Designing a minibinder for a DUF192 protein

The binder covers an exposed strand of its target, a neighboring helix, and loops bearing tyrosine and arginine side chains. That target is a DUF192 domain-containing protein from Comamonadaceae.

Target sequence: MHRIDAQVAADPVQRELGLMYRRYMPKNEGMLFVFERPTIQCFWMRNTVLPLTVAFVAEDGTIVQFADMEPLSNRSHCSRVAVRYVLEMHQGWFAQRGIREGMRIHGGPFDP

Starting binder, 65 residues: MEIRLKPFDKKFAYDDAKFYLLTLAGMKLTEEEIKEKYEKFKESYKKNGIKAILDFMDETEKELE

All structures here are predictions, and the binding outcomes are computed from them, not measured. Each mutant is built on and compared with the current lead, initially the starting binder. Changed residues always belong to the binder, and their contact partners to the target.

Q: What comes of Lys11 to Glu, Asp15 to Glu and Asp58 to Asn? Only Asp58, in the third helix, has a steady contact, a salt bridge to target Arg46.

A: Predicted affinity is much higher, and this becomes the current lead. Asn58 only grazes Arg46, while binder Ala17 and Leu21 gain contact with target Tyr21. Glu11 may suit the arginine-bearing surface better than lysine, but no change is isolated.

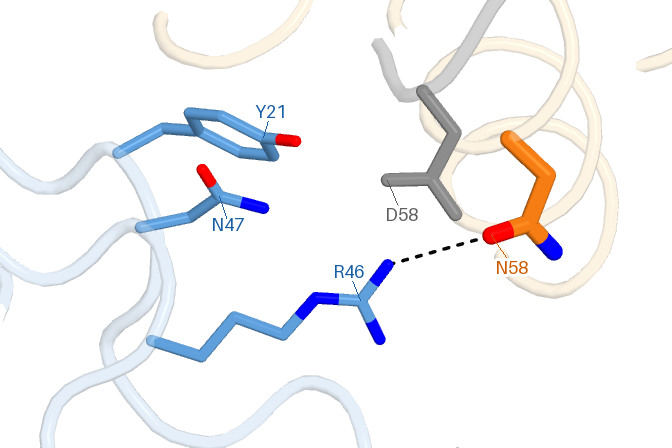
Asp58 to Asn, old side chain gray and new orange, with target Tyr21, Arg46 and Asn47 in blue. Here and below, any dashes link polar atoms that lie close in one sampled model; the description keeps to bonds found in a majority of the models.

Q: What about Arg4 to Phe, Phe12 to Ala and Ile50 to Ala? Arg4 pairs with target Asp5, Phe12 brushes Arg22, and Ile50 rests on the target helix at Val13, Gln14 and Leu17.

A: Predicted affinity is about the same, so the current lead stays. Phe4 keeps the backbone hydrogen bonds and lies against target Arg3, while both alanines make little contact. None of the old side chains seems essential.

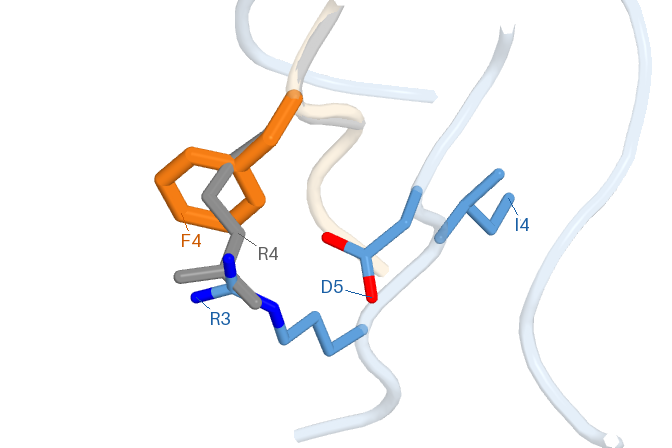
Arg4 to Phe, with target Arg3, Ile4 and Asp5.

Q: How do Lys6 to Ile, Asp16 to Met and Phe19 to Tyr fare? Lys6, on the strand, forms a salt bridge with target Glu29. In the first helix, Asp16 forms one with Arg23, which Phe19 also touches.

A: Predicted affinity is far lower. The replacements still touch those partners, but both bridges disappear. Greasy side chains may be poorly suited to these charged surroundings.

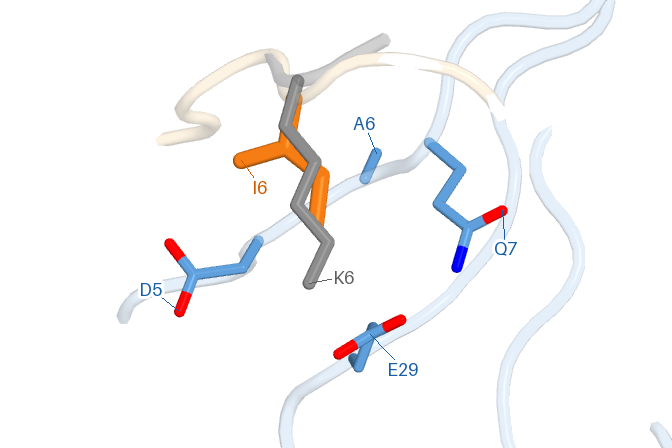
Lys6 to Ile, with target Asp5, Gln7 and Glu29.

Q: What follows Phe8 to Leu and Asp9 to Asn? In the loop after the strand, Phe8 nestles among target Ala9, Gln14, Leu17 and Met31, and Asp9's backbone bonds to Gln7.

A: The mutant has lower predicted affinity. Asn9 keeps the bond, but Leu8 reaches only Gln14, suggesting that leucine underfills the ring's site.

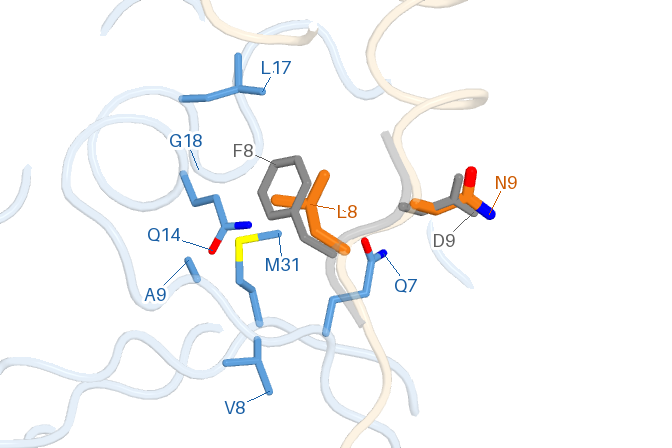
Phe8 to Leu and Asp9 to Asn, with target Gln7, Gln14, Leu17 and Met31.

Q: And Glu15 to Asp, Thr23 to Val and Asn58 to Asp? Of these helix residues, only Asn58 reaches the target, grazing Arg46.

A: Predicted affinity comes out lower. Asp58 restores the salt bridge to Arg46, so adding a charge pair guarantees nothing. The contacts do not explain the decline.

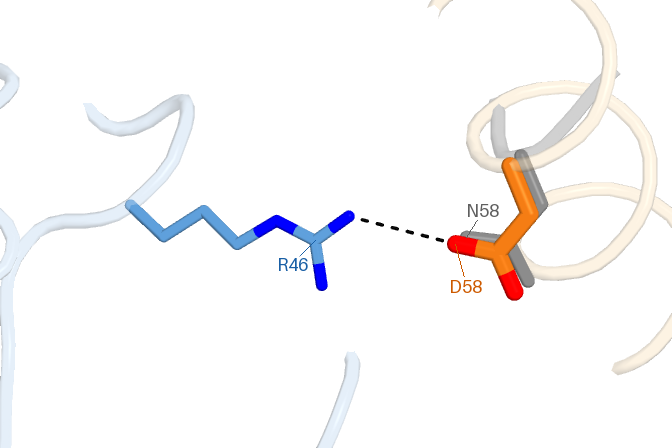
Asn58 to Asp, with target Arg46.

Q: What do Met1 to Leu, Glu2 to Tyr and Ile3 to Arg do? All three strand residues make backbone bonds to the target, and Ile3 sits among its hydrophobic Ile4, Leu32, Leu87, Ile105 and Phe110.

A: They give much lower predicted affinity. Leu1 and Tyr2 keep their backbone bonds, but position 3 loses those to target His106 and Gly108. Placing a charge in this pocket is the likeliest cost.

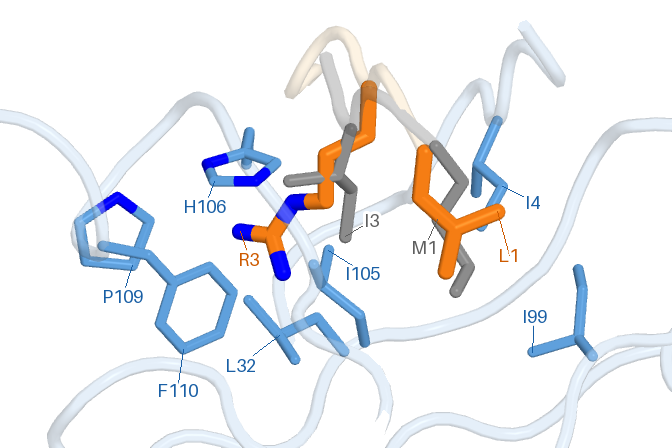
Ile3 to Arg and Met1 to Leu, with target Ile4, Leu32, Ile105 and Phe110.

Q: What about Leu5 to Val, Phe12 to Gln and Asp16 to Asn? Leu5 touches target Val8 and Gly108, Phe12 brushes Arg22, and Asp16 pairs with Arg23.

A: Predicted affinity holds roughly level, and the changes are not kept. Val5 retains both contacts, and Gln12 hydrogen-bonds to target Gln7 and Arg22, perhaps offsetting the salt bridge that Asn16 lacks.

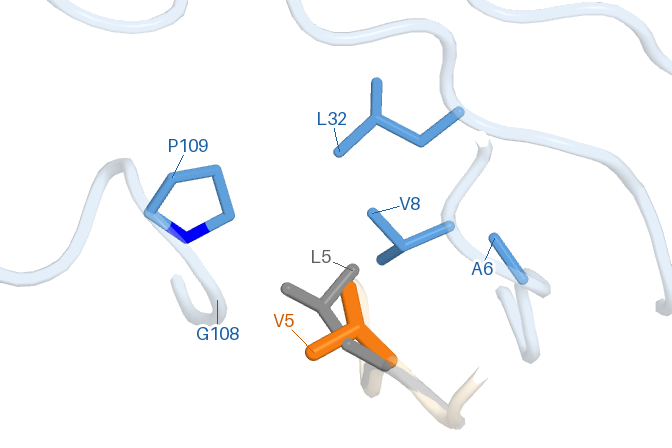
Leu5 to Val, with target Val8, Gly108 and Pro109.

Q: How do Lys6 to Leu, Asp9 to Thr and Ile53 to Trp fare? The old residues engage target Glu29, Gln7 and Leu17, respectively.

A: Lower predicted affinity results. Trp53 still meets Leu17 and Thr9 adds a backbone bond to Arg22, but Leu6 cannot form a salt bridge, and binder Phe8 loses Leu17. Either loss could contribute.

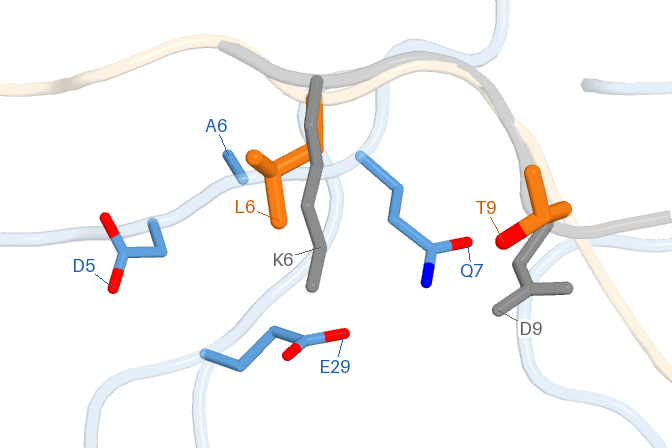
Lys6 to Leu and Asp9 to Thr, with target Gln7 and Glu29.

Q: What follows Leu24 to Ile, Ile50 to Thr and Thr60 to Val? Among these helix residues, only Ile50 has steady partners, target Val13, Gln14 and Leu17.

A: Predicted affinity is lower. Thr50 retains just Val13, and binder Ala17 and Leu21 leave target Tyr21. Similar losses are tolerated in the Ala50 mutant, so the cause is unclear.

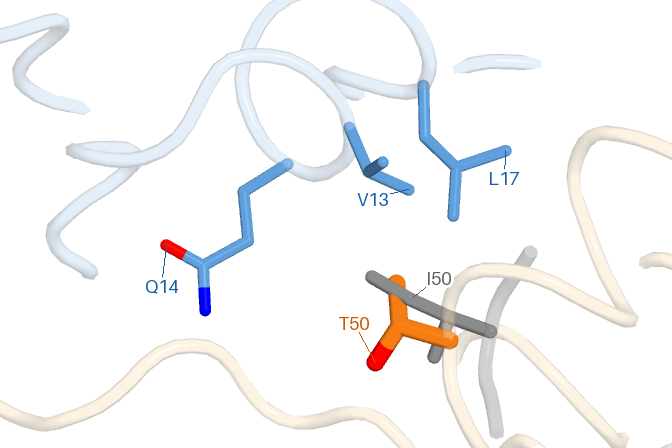
Ile50 to Thr, with target Val13, Gln14 and Leu17.

Q: What if Ile50 to Thr comes with Met57 to Arg? Ile50 lies on the target helix, and Met57 against target Met20, Tyr21 and Arg46.

A: This pair has lower predicted affinity. Thr50 touches only Val13, while Arg57 trades methionine's packing for a salt bridge to target Glu16. It also sits near Arg46, which may repel it.

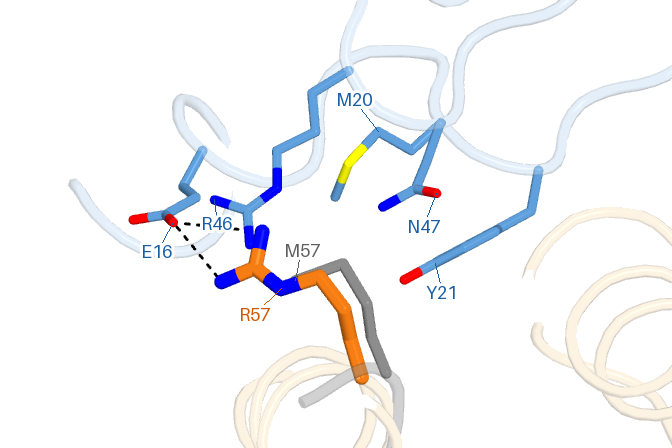
Met57 to Arg, with target Glu16, Tyr21 and Arg46.

Q: What if Ile50 to Thr comes with Lys10 to Asn? Ile50 lies on the target helix, while loop residue Lys10 has no steady partner.

A: Predicted affinity is far higher, making this the current lead. Thr50 keeps Val13 and Asn10 has no steady contact, but binder Asp9 gains a salt bridge to target Arg22, and Glu11 a backbone bond to Tyr21. Removing a positive charge may let the loop settle by Arg22, though neither change is tested alone.

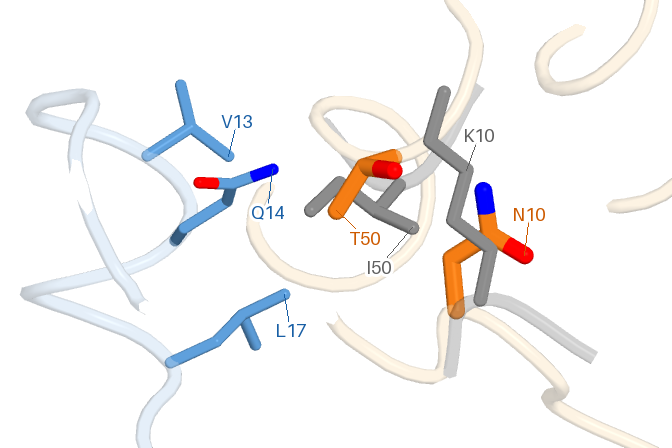
Ile50 to Thr and Lys10 to Asn, with target Val13, Gln14 and Leu17.

Q: And Glu11 to Leu with Lys51 to Asp? Glu11's backbone bonds to target Tyr21, and Lys51, in the third helix, leans on Val13.

A: Predicted affinity ends up lower. Leu11 keeps the bond, while Asp51 hardly reaches Val13. Losing that packing, or the loop's negative charge, may be responsible.

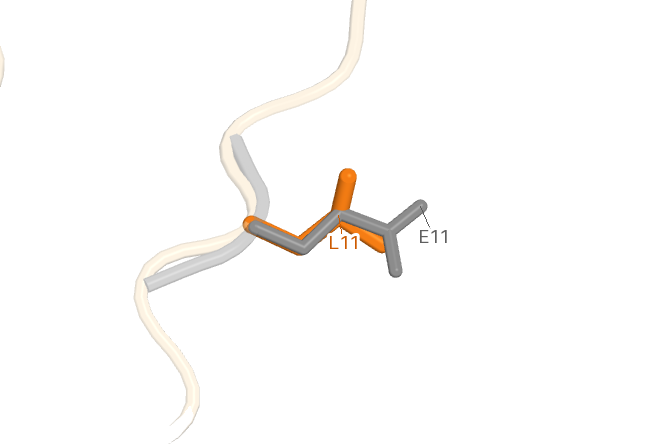
Glu11 to Leu, with no target residue near enough to draw.

Q: What comes of Asp9 to Glu, Ile53 to Leu and Glu61 to Ala? Asp9 pairs with target Arg22, Ile53 touches Leu17 and Tyr21, and Glu61, in the third helix, bonds to Arg46 and Asn47.

A: The mutant's predicted affinity is much lower. Leu53 keeps its partners, but Glu9 loses the Arg22 salt bridge and Ala61 merely skims Arg46. The lost polar links probably matter.

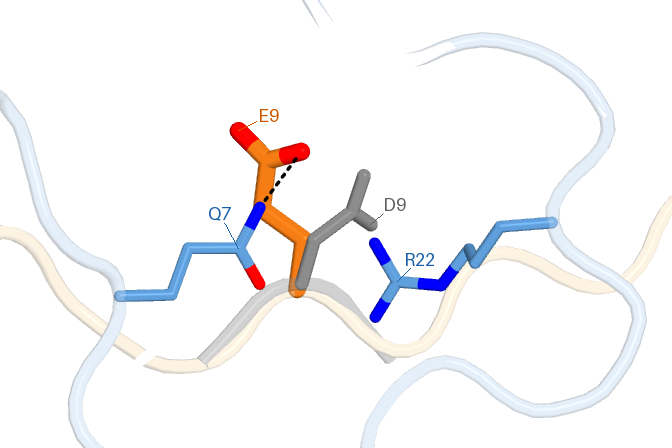
Asp9 to Glu, with target Gln7 and Arg22.

Q: What do Leu5 to Phe, Phe12 to Tyr and Asp16 to Ile do? Leu5 contacts target Val8, Gly108 and Pro109, the other two touch Tyr21, and Asp16 also pairs with Arg23.

A: Predicted affinity is far lower. The binder cannot be placed reliably, so crowding at position 5 or lost polarity at 16 remain guesses.

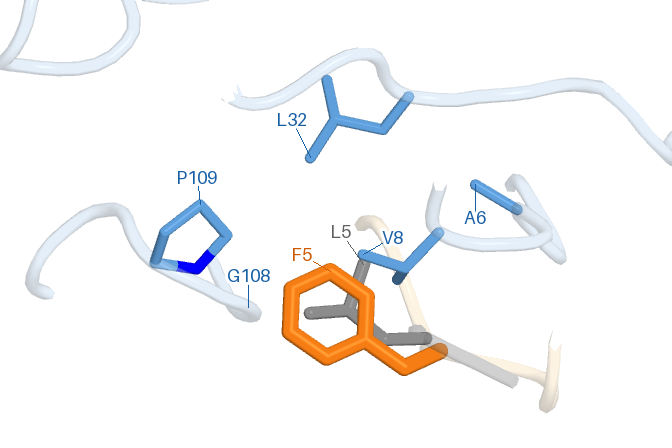
Leu5 to Phe, with target Val8, Gly108 and Pro109.

Q: How do Met1 to His and Phe8 to His fare? Met1 lies among target His2, Ile4, Ile63, Ile99 and Ile105, and Phe8's partners include Leu17 and Met31.

A: Together they yield much lower predicted affinity. His1's side chain meets only Ile99 and Met103, and His8 loses Leu17. A smaller, more polar ring may fit position 8 poorly.

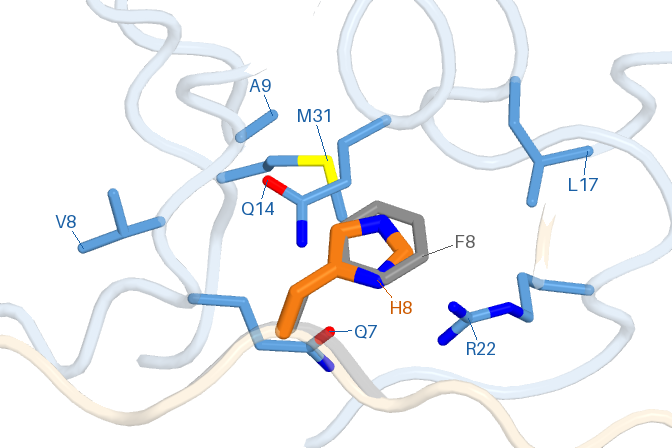
Phe8 to His, with target Ala9, Gln14, Leu17 and Met31.

Q: What about Met1 to Ser, Lys6 to Gln and Leu24 to Ile? Met1 occupies the target's isoleucine cluster, Lys6 pairs with Glu29, and Leu24 now touches Asn47.

A: Predicted affinity is essentially unchanged, and the current lead stays. Ser1 keeps only its backbone bond, Gln6 lacks the salt bridge, and Ile24 adds target Val49. Met1's packing and Lys6's charge thus seem dispensable, which points toward position 8 in the histidine mutant.

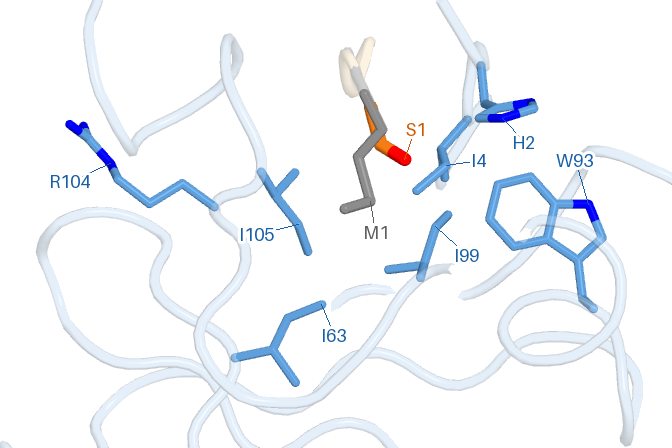
Met1 to Ser, with target Ile4, Ile63, Ile99 and Ile105.

The best design carries Lys10 to Asn, Lys11 to Glu, Asp15 to Glu, Ile50 to Thr and Asp58 to Asn. Its predicted affinity is far higher than the starting binder's, and its interface is modelled with confidence.

Final sequence: MEIRLKPFDNEFAYEDAKFYLLTLAGMKLTEEEIKEKYEKFKESYKKNGTKAILDFMNETEKELE

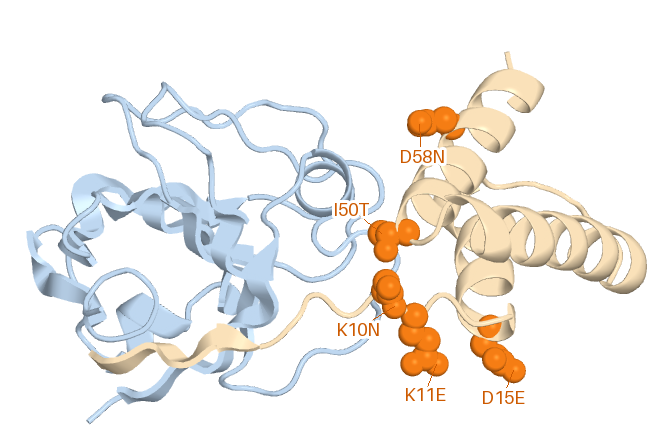
The final complex, target pale blue and binder pale orange, with side chains that differ from the start as orange spheres.

Because changes come in groups, the lessons are inferences. The predictions favor a binder strand, residues 1 to 6, paired with the target's backbone, with hydrophobic Ile3 and a modest aliphatic side chain at 5. In the following loop they favor Phe8, acidic residues at 9 and 11, and neutral Asn10. From the helices they favor a polar residue at 16, Met57 against target Met20 and Tyr21, and Asn58 and Glu61 beside target Arg46.

Binder positions 1, 4, 12 and 50 appear more forgiving. The predictions argue against a positive charge at 3 or 57, lysines at 10 and 11, greasy replacements at 6 or 16, a smaller side chain at 8 and, less certainly, a bulky ring at 5.